# Reading mutations in a nanobody against an ArsR/SmtB regulator

The starting design is a 112-residue nanobody that sits mainly on helices of its target, an ArsR/SmtB family metalloregulator transcription factor from Gordonibacter sp. All structures and outcomes here are computed predictions, not measurements.

Target sequence: MTRLRNEGMIFRASVMQKALGEPQRMRIMKILGSSGKHTHNVSDIAKLLDISQAATTKHLRILHDAGFVTRERVDSNIFYSVDQAGLREYRQVLDCGFKAQTTPCANHYHCETCPQNSTCNTNFQWDY

Starting design: EVQLVESGGGLVQAGGSLRLSCVASGITLSTSLNAWYRQPPGNERDWVATIWRRVPDYADSVKGRFTVSRDNAKNTLYLQMNSLEPEDTATYYCWDYKANIWGQGTLVTVSS

Folding the sequences together gives this model.
Amino acid sequence: MTRLRNEGMIFRASVMQKALGEPQRMRIMKILGSSGKHTHNVSDIAKLLDISQAATTKHLRILHDAGFVTRERVDSNIFYSVDQAGLREYRQVLDCGFKAQTTPCANHYHCETCPQNSTCNTNFQWDY
Amino acid sequence: EVQLVESGGGLVQAGGSLRLSCVASGITLSTSLNAWYRQPPGNERDWVATIWRRVPDYADSVKGRFTVSRDNAKNTLYLQMNSLEPEDTATYYCWDYKANIWGQGTLVTVSS
């Protein structure tokens, strides 16, 4: 059970890092982070990045699926903005991940036989 | 009380389809990571699929046949199982990462 929590943290960390591990997606985050809500649609972002709307839509979908941007329809327009809760979770994931790596496991990560797997202190904690 | 309840299991012919549901109460699935596991008769519990936010992942043995999804308004996790085979026979469990709880399971039997 404790090993399952560790794998869940690994999966979430991997998803978030892959989403930000592309230069154009980081540029999108910079554009959206410097802008107000309801400022940028796909066409605006595509123009700022000098890439196609199709490529821009793919980047935004990846960011949205990972929880880094929000998507909101206002009348006939769809606007994107930074999801601040997603950024906070990303920072917490990194901090908890490195902290957990410095705490040795007394049961050699055989969580299925660990009597304390539901209360284990050596795994990642995602508590806010 | 925090609880996960699976349903949708049953007997199905090989090549058929089933959709499993996992309804959560006392916790919100959309803020957590959720997974499906299965336990074949006499065997260990095996990972099947995981979803976090909108990003799924699958065991190699089910890729292309199974789809995990979540309806946040209904606080329900789904597993769509297509092209079922006898080796898919197992008790299927849903799991919530944040609360670290399991459902009681739903039995799926795939006959030839």
């Amino acid at each position: 059970m404790t090993r399952l929590r560790n794998e869940g943290m690994i999966f979430r960390a991997s998803v978030m890092q892959k989403a930000l591990g592309e230069p154009q997606r980081m540029r999108i985050m910079k554009i959206l982070g410097s802008s107000g809500k309801h400022t940028h649609n796909v066409s605006d972002i595509a123009k700022l990045l000098d890439i196609s709307q199709a490529a821009t839509t793919k980047h935004l979908r990846i960011l949205h699926d990972a929880g880094f941007v929000t998507r909101e329809r206002v009348d006939s327009n769809i606007f994107y903005s930074v999801d601040q809760a997603g950024l906070r979770e990303y920072r917490q994931v990194l901090d908890c991940g490195f902290k957990a790596q410095t705490t040795p496991c007394a049961n050699h990560y055989h969580c299925e036989t660990c009597p304390q797997n539901s209360t284990c202190n050596t795994n990642f904690q995602w508590d806010y | 009380e925090v609880q996960l309840v699976e349903s949708g299991g049953g007997l199905v012919q090989a090549g058929g389809s089933l959709r499993l549901s996992c309804v959560a109460s006392g916790i919100t699935l959309s803020t957590s990571l959720n997974a499906w596991y299965r336990q074949p008769p006499g065997n260990e519990r095996d990972w099947v699929a995981t979803i976090w936010r909108r990003v799924p992942d699958y065991a190699d043995s089910v890729k292309g046949r199974f789809t995990v999804s979540r309806d946040n308004a209904k606080n329900t996790l789904y597993l769509q199982m297509n092209s079922l085979e006898p080796e898919d026979t197992a008790t299927y469990y849903c799991w919530d990462y944040k609360a670290n709880i399991w459902g009681q399971g739903t039995l799926v039997t795939v006959s030839s």

Residues are numbered sequentially along each chain, not by an antibody scheme. The binder's CDR2 loop covers target Phe11, Arg12, Val15 and Met16 and reaches His64, Asp65, Gly67 and Glu89. CDR1 rests on target Gly8, Phe11 and Arg12, while CDR3 and framework Tyr37 and Trp102 meet the stretch from target Leu4 to Arg12. Each candidate mutates the binder of the best design so far, initially the starting design.

## Candidate 1

Problem: Are Trp52His and Arg54Asn, both in CDR2, likely to reinforce the interaction with the target?

Solution: No, they likely undermine it greatly. Trp52 covers target Phe11, Arg12, Val15, Met16 and Glu89, while Arg54 meets His64 and Asp65. The mutant cannot be placed reliably. Histidine may be too polar for that largely hydrophobic patch, but the two effects cannot be separated.

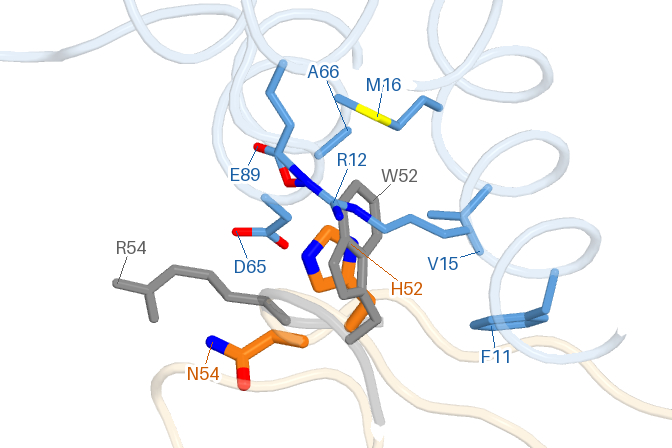
Trp52His and Arg54Asn near target Phe11, Met16 and Asp65, with old side chains gray, new ones orange and target residues blue. Here and below, any dashes link polar atoms that lie close in one sampled model; the text counts only contacts that most of the models share.

## Candidate 2

Problem: Does Leu33Gly in CDR1 push predicted affinity up or down?

Solution: Far down. Leu33 lies against target Gly8, Phe11 and Arg12. Glycine has no side chain to fill that space, which may be why no dependable binding arrangement emerges.

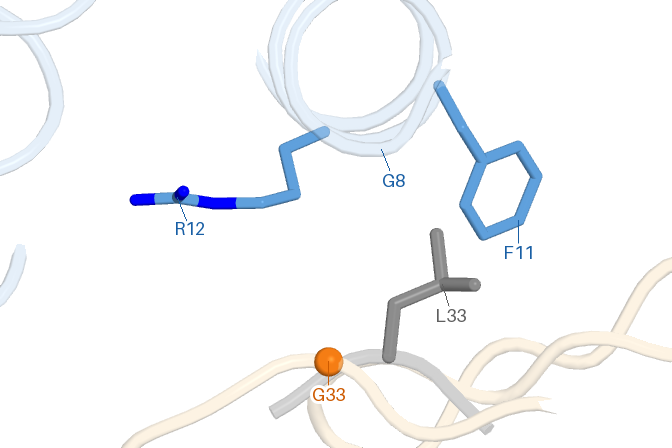
Leu33Gly beside target Gly8, Phe11 and Arg12.

## Candidate 3

Problem: How does Arg53Glu in CDR2 stack up against the best design so far on predicted binding?

Solution: Far behind it. Arg53 touches target Gly67 and forms a salt bridge with Glu89. The mutant's position is uncertain, but a negative charge facing Glu89 would plausibly turn attraction into repulsion.

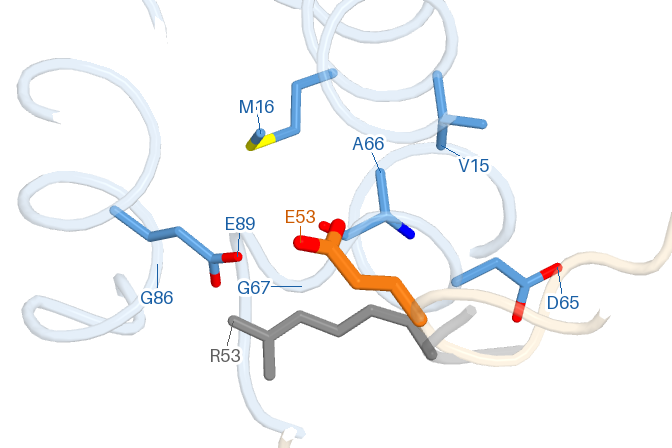
Arg53Glu, laid onto the earlier design's pose, near target Gly67 and Glu89.

## Candidate 4

Problem: With Arg53Lys and Arg54Leu in CDR2, does the binder lose or gain predicted affinity?

Solution: Neither, so the starting design stays. Lys53 keeps the salt bridge to target Glu89 and touches Ala66 instead of Gly67. Leu54 gives up target His64 but still lies against Asp65, keeping their backbone-to-backbone hydrogen bond. The His64 contact therefore seems dispensable in this combination.

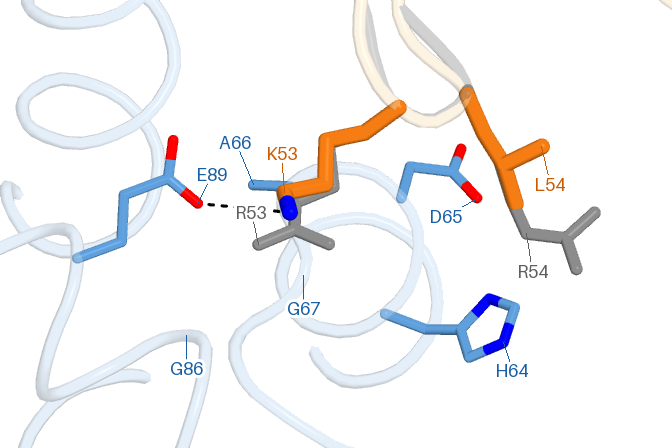
Arg53Lys and Arg54Leu near target His64, Asp65, Ala66 and Glu89.

## Candidate 5

Problem: Should Leu33Phe in CDR1 be considered a predicted downgrade?

Solution: Yes, a large one, with no trustworthy placement on the target. Phenylalanine is hydrophobic like leucine, but its rigid ring may not fit against target Gly8, Phe11 and Arg12. Since glycine also fares badly, size and shape appear to matter.

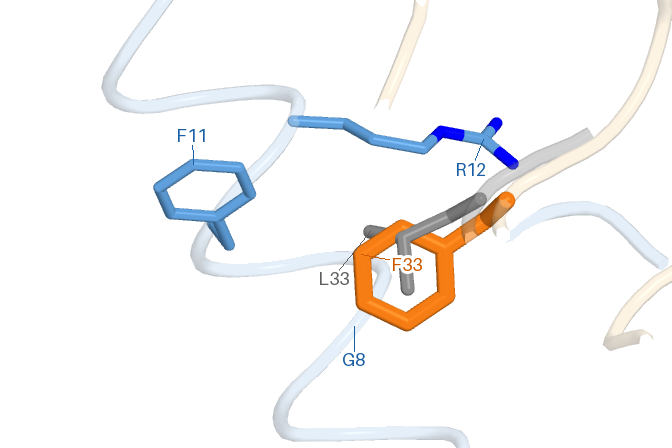
Leu33Phe beside target Gly8, Phe11 and Arg12.

## Candidate 6

Problem: Are Arg54Lys and Asp57Ser in CDR2 likely to reinforce the interaction?

Solution: No, they likely undermine it. Arg54 hydrogen-bonds to target His64, and Asp57 leans on target Phe11; the mutant's contacts are unresolved. Position 54 accepts leucine in candidate 4, which casts some suspicion on Ser57, but neither mutation is tested alone.

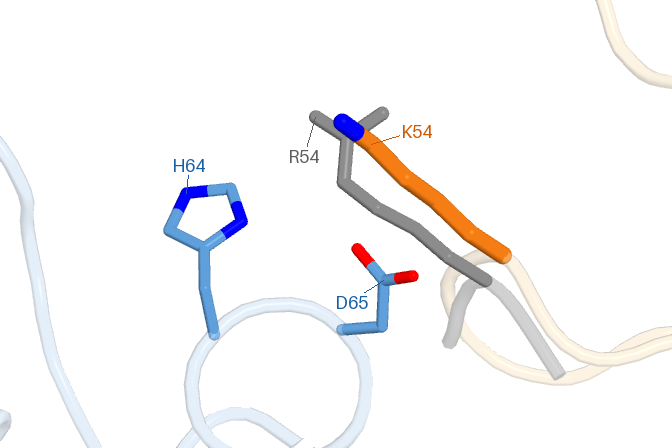
Arg54Lys near target His64 and Asp65.

## Candidate 7

Problem: Do Leu33Phe in CDR1 and Asp57Glu in CDR2 push predicted affinity up or down?

Solution: Sharply down. Both original residues touch target Phe11, and the mutant has no clear seat. Leu33Phe causes a large drop by itself, so this says little about the longer acid at 57.

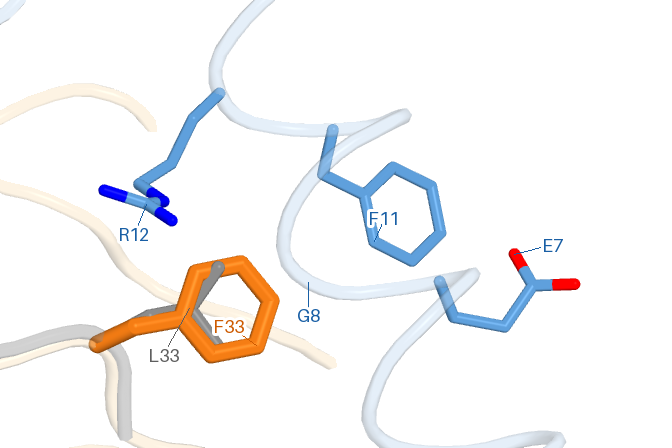
Leu33Phe near target Glu7, Gly8, Phe11 and Arg12.

## Candidate 8

Problem: How does the candidate with Arg53Leu in CDR2 and Asn100Thr in CDR3 stack up on predicted binding?

Solution: Far behind the best design so far, and its placement is unreliable. Leucine cannot replace the salt bridge from Arg53 to target Glu89, a plausible cause. Changing Asn100, which touches target Arg5, may also contribute.

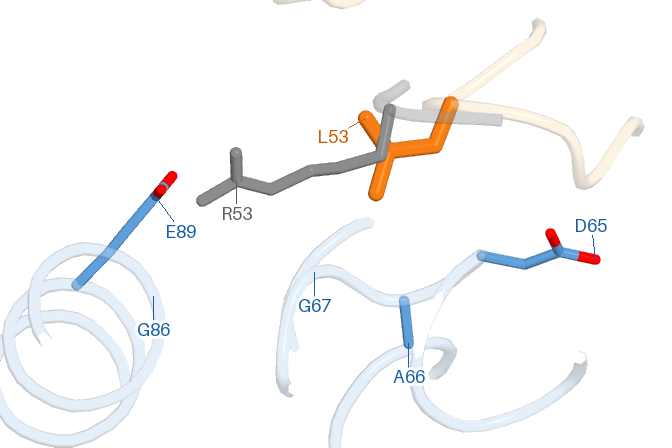
Arg53Leu near target Ala66, Gly67 and Glu89.

## Candidate 9

Problem: With Leu33Val in CDR1 and Arg53Phe in CDR2, does the binder lose or gain predicted affinity?

Solution: It loses a great deal, and no convincing complex emerges. Valine has less reach toward target Gly8, Phe11 and Arg12, and phenylalanine cannot hydrogen-bond to Glu89. Either could be responsible.

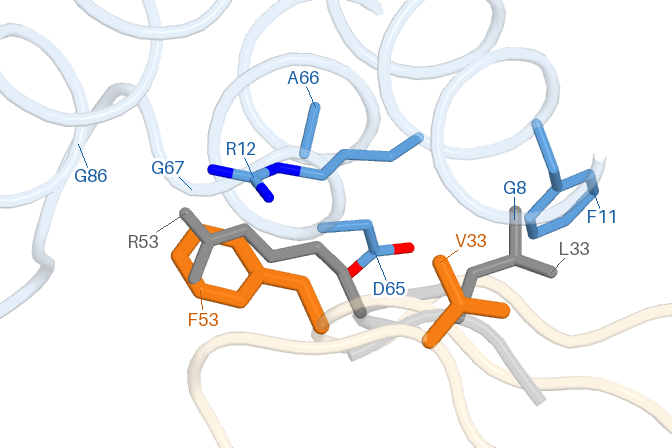
Leu33Val and Arg53Phe near target Phe11, Arg12, Ala66 and Gly67.

## Candidate 10

Problem: Should Trp95Leu in CDR3 be considered a predicted downgrade?

Solution: Yes. Trp95 joins binder Tyr37 and Trp102 around target Leu4. The mutant's contacts are uncertain, but leucine probably offers too little surface to replace the broad indole ring.

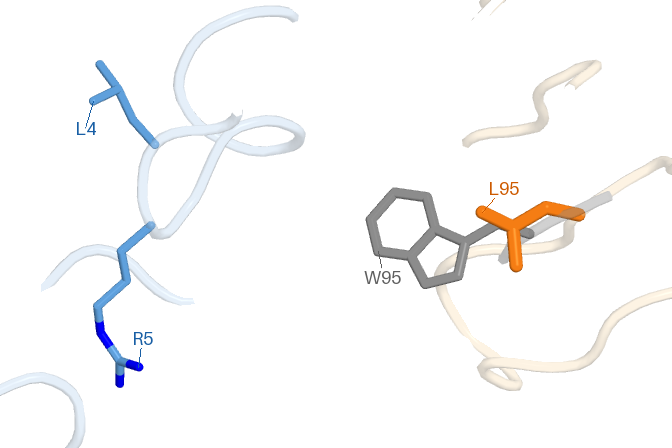
Trp95Leu near target Leu4 and Arg5.

## Candidate 11

Problem: Is Trp52Asp in CDR2 likely to reinforce the interaction?

Solution: No, it likely undermines it severely, leaving the binder without a well-defined position. A small acid replaces the ring covering target Phe11, Val15 and Met16. Burying a charge there, close to target Glu89, is presumably costly.

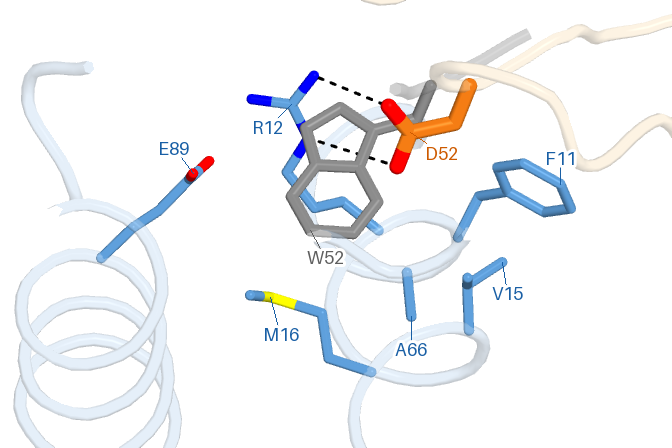
Trp52Asp near target Phe11, Val15, Met16 and Glu89.

## Candidate 12

Problem: Do Val55Lys in CDR2 and Trp95Ala in CDR3 push predicted affinity up or down?

Solution: Far down, with no credible binding arrangement. Val55, against target Val15 and Asp65, becomes long and charged, while position 95 loses its ring beside target Leu4. Candidate 10 suggests that shrinking Trp95 hurts, but the lysine's share is unknown.

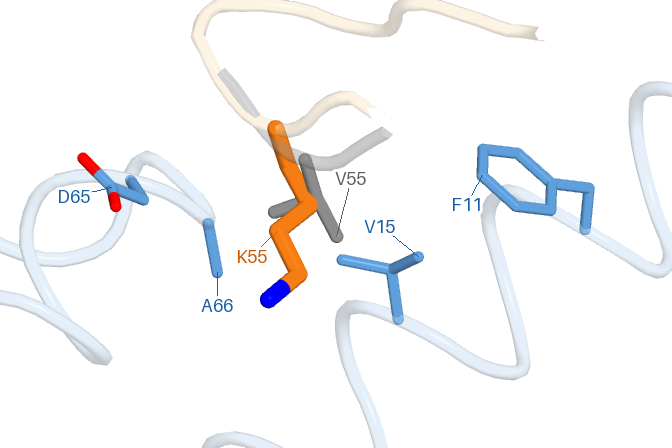
Val55Lys near target Phe11, Val15 and Asp65.

## Candidate 13

Problem: How does the candidate with Leu33Ile in CDR1 and Tyr97Phe in CDR3 stack up on predicted binding?

Solution: Behind the best design so far. Ile33 trades target Phe11 for Met9. Phe97 touches target Arg5, Met9 and Tyr128 but lacks the tyrosine's hydrogen bonds to Arg12 and the Arg5 backbone. Contacts gained elsewhere, such as binder Val55 with target Phe11, apparently do not compensate. Neither mutation is isolated.

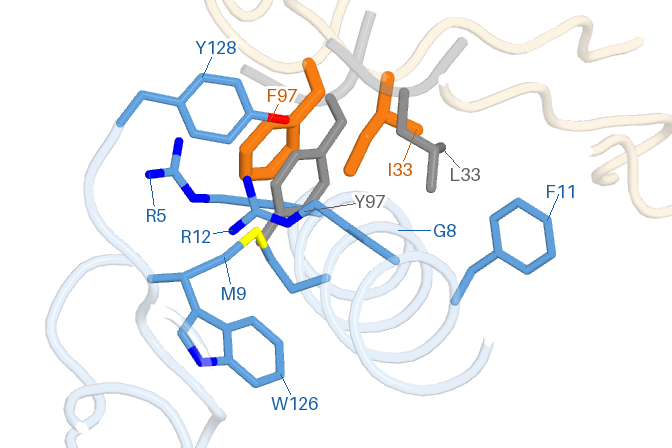
Leu33Ile and Tyr97Phe near target Arg5, Met9, Phe11, Arg12 and Tyr128.

## Candidate 14

Problem: With Trp52Phe in CDR2, does the binder lose or gain predicted affinity?

Solution: It gains, becoming the best design so far, and Phe52 is carried forward. Like tryptophan, it touches target Phe11, Arg12, Val15, Met16 and Glu89, so the contacts do not explain the gain. A smaller ring that remains nonpolar, unlike histidine or aspartate, may fit more comfortably.

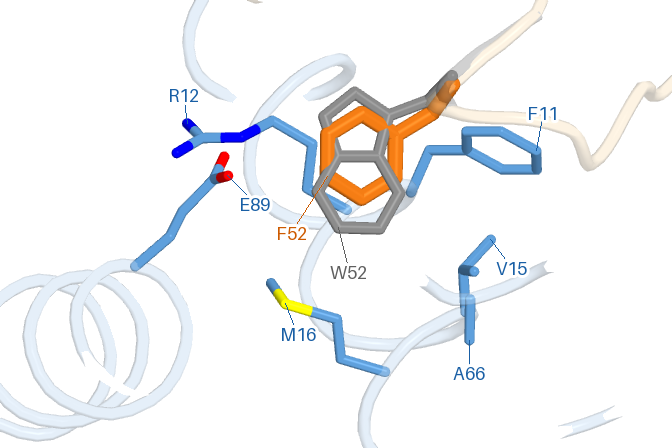
Trp52Phe near target Phe11, Arg12, Val15, Met16 and Glu89.

## Candidate 15

Problem: Should Thr50Asn in CDR2 be considered a predicted downgrade?

Solution: No, it is essentially a lateral move and is not kept. Both side chains touch target Phe11, suggesting some tolerance here. Binder Tyr97 gains a hydrogen bond to the target Arg5 backbone without evident benefit.

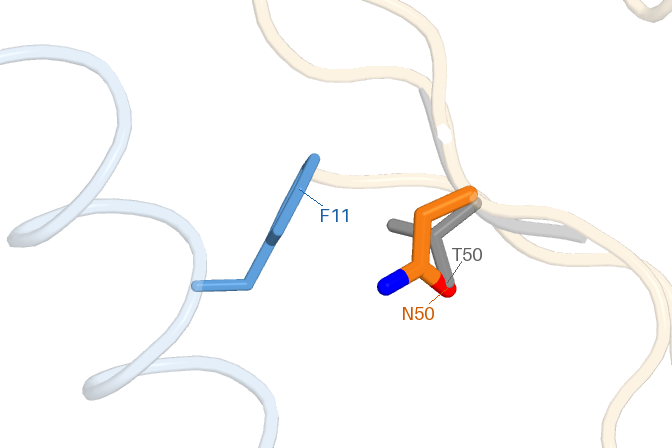
Thr50Asn beside target Phe11.

## Candidate 16

Problem: With Phe52 now in place, is Leu33Phe in CDR1 likely to reinforce the interaction?

Solution: No, it likely undermines it badly, again leaving the placement unresolved. The smaller ring at 52 apparently does not make room for a ring where Leu33 meets target Gly8, Phe11 and Arg12.

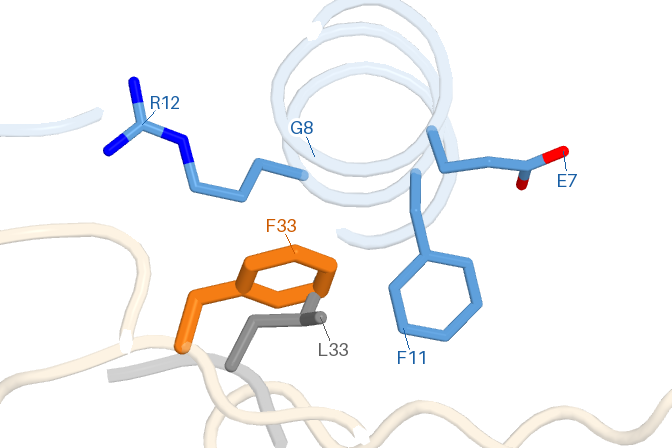
Leu33Phe near target Glu7, Gly8, Phe11 and Arg12.

## Candidate 17

Problem: Does Val55Ala in CDR2 push predicted affinity up or down?

Solution: Steeply down. Val55 nestles against target Val15 and Asp65, and the alanine mutant cannot be positioned with confidence. Removing just two methyl groups may leave a gap, suggesting a snug fit around valine.

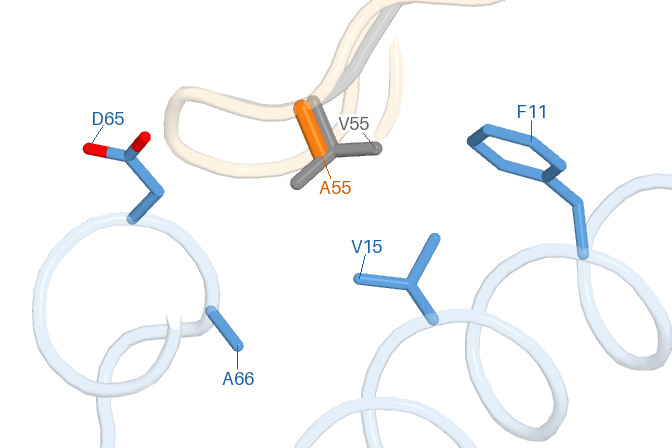
Val55Ala near target Phe11, Val15 and Asp65.

## Candidate 18

Problem: How does the candidate with Thr50Tyr and Arg53His in CDR2 stack up on predicted binding?

Solution: Ahead, so it becomes the best design so far and both mutations are kept. Tyr50 retains the contact with target Phe11, perhaps offering it more surface. In the preceding design, Arg53 salt-bridges to target Glu89 and hydrogen-bonds to the Ala66 and Gly67 backbone; His53 instead rests on Ala66 and Gly67 and hydrogen-bonds to Glu89. A hydrogen-bond donor may thus suffice at 53, though neither mutation can take sole credit.

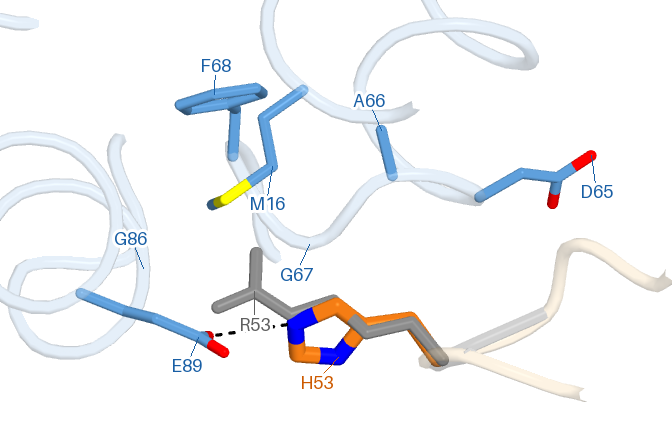
Arg53His near target Ala66, Gly67 and Glu89.

## Candidate 19

Problem: With Tyr97Asp and Asn100Val in CDR3, does the binder lose or gain predicted affinity?

Solution: It loses affinity. Tyr97 lies along target Arg5, Gly8 and Arg12 and hydrogen-bonds to Arg12, whereas Asp97 keeps only a salt bridge to Arg12. Asn100 merely grazes target Met1 and Arg5, and Val100 makes no lasting contact. Binder Lys98 gains a contact with target Tyr128. The lost ring is the likelier cause, though it is not isolated.

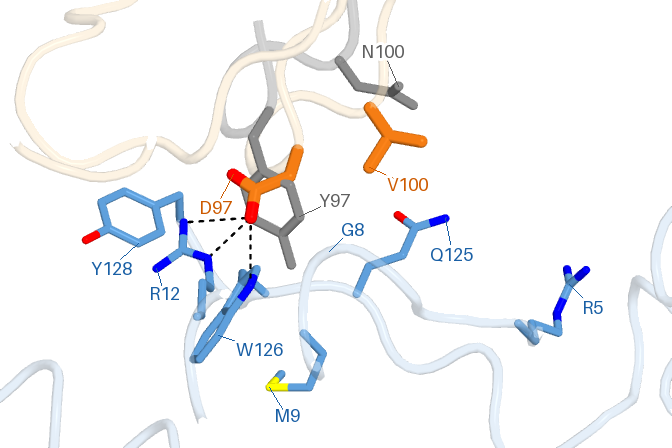
Tyr97Asp and Asn100Val near target Arg5, Gly8, Arg12 and Tyr128.

## The resulting design

Candidate 18 is the overall best, carrying Thr50Tyr, Trp52Phe and Arg53His. It is predicted to bind far better than the starting design, with moderate confidence in its modelled interface.

Final design: EVQLVESGGGLVQAGGSLRLSCVASGITLSTSLNAWYRQPPGNERDWVAYIFHRVPDYADSVKGRFTVSRDNAKNTLYLQMNSLEPEDTATYYCWDYKANIWGQGTLVTVSS

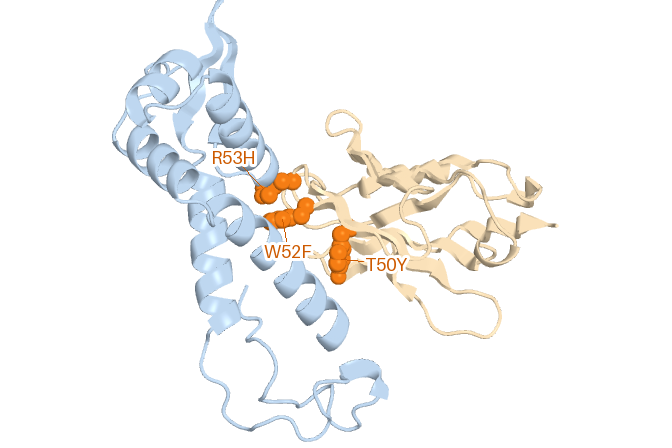
The final complex, with the target pale blue, the binder pale orange and side chains that differ from the start as orange spheres.

## What this target wants from a binder

The predictions favor closely fitted nonpolar side chains over the target's helical face from Gly8 to Met16: leucine at binder position 33, phenylalanine at 52 and valine at 55. Tyrosine at 50, beside target Phe11, is favored in combination with His53. Around target Leu4, they favor keeping Trp95; its partners Tyr37 and Trp102 are untested.

Among polar contacts, the predictions favor a hydrogen-bond donor at 53 facing target Glu89, whether histidine, arginine or lysine. They also favor Tyr97, which supplies both a ring and a hydrogen bond to target Arg12. Position 54 can keep its backbone bond to target Asp65 with arginine or leucine, while positions 57 and 100 are never changed alone.

The predictions argue against glycine or phenylalanine at 33, acids at 52 or 53, and shrinking Val55 or Trp95. Less certainly, since these come only in pairs, they disfavor nonpolar residues at 53 and replacements for Tyr97.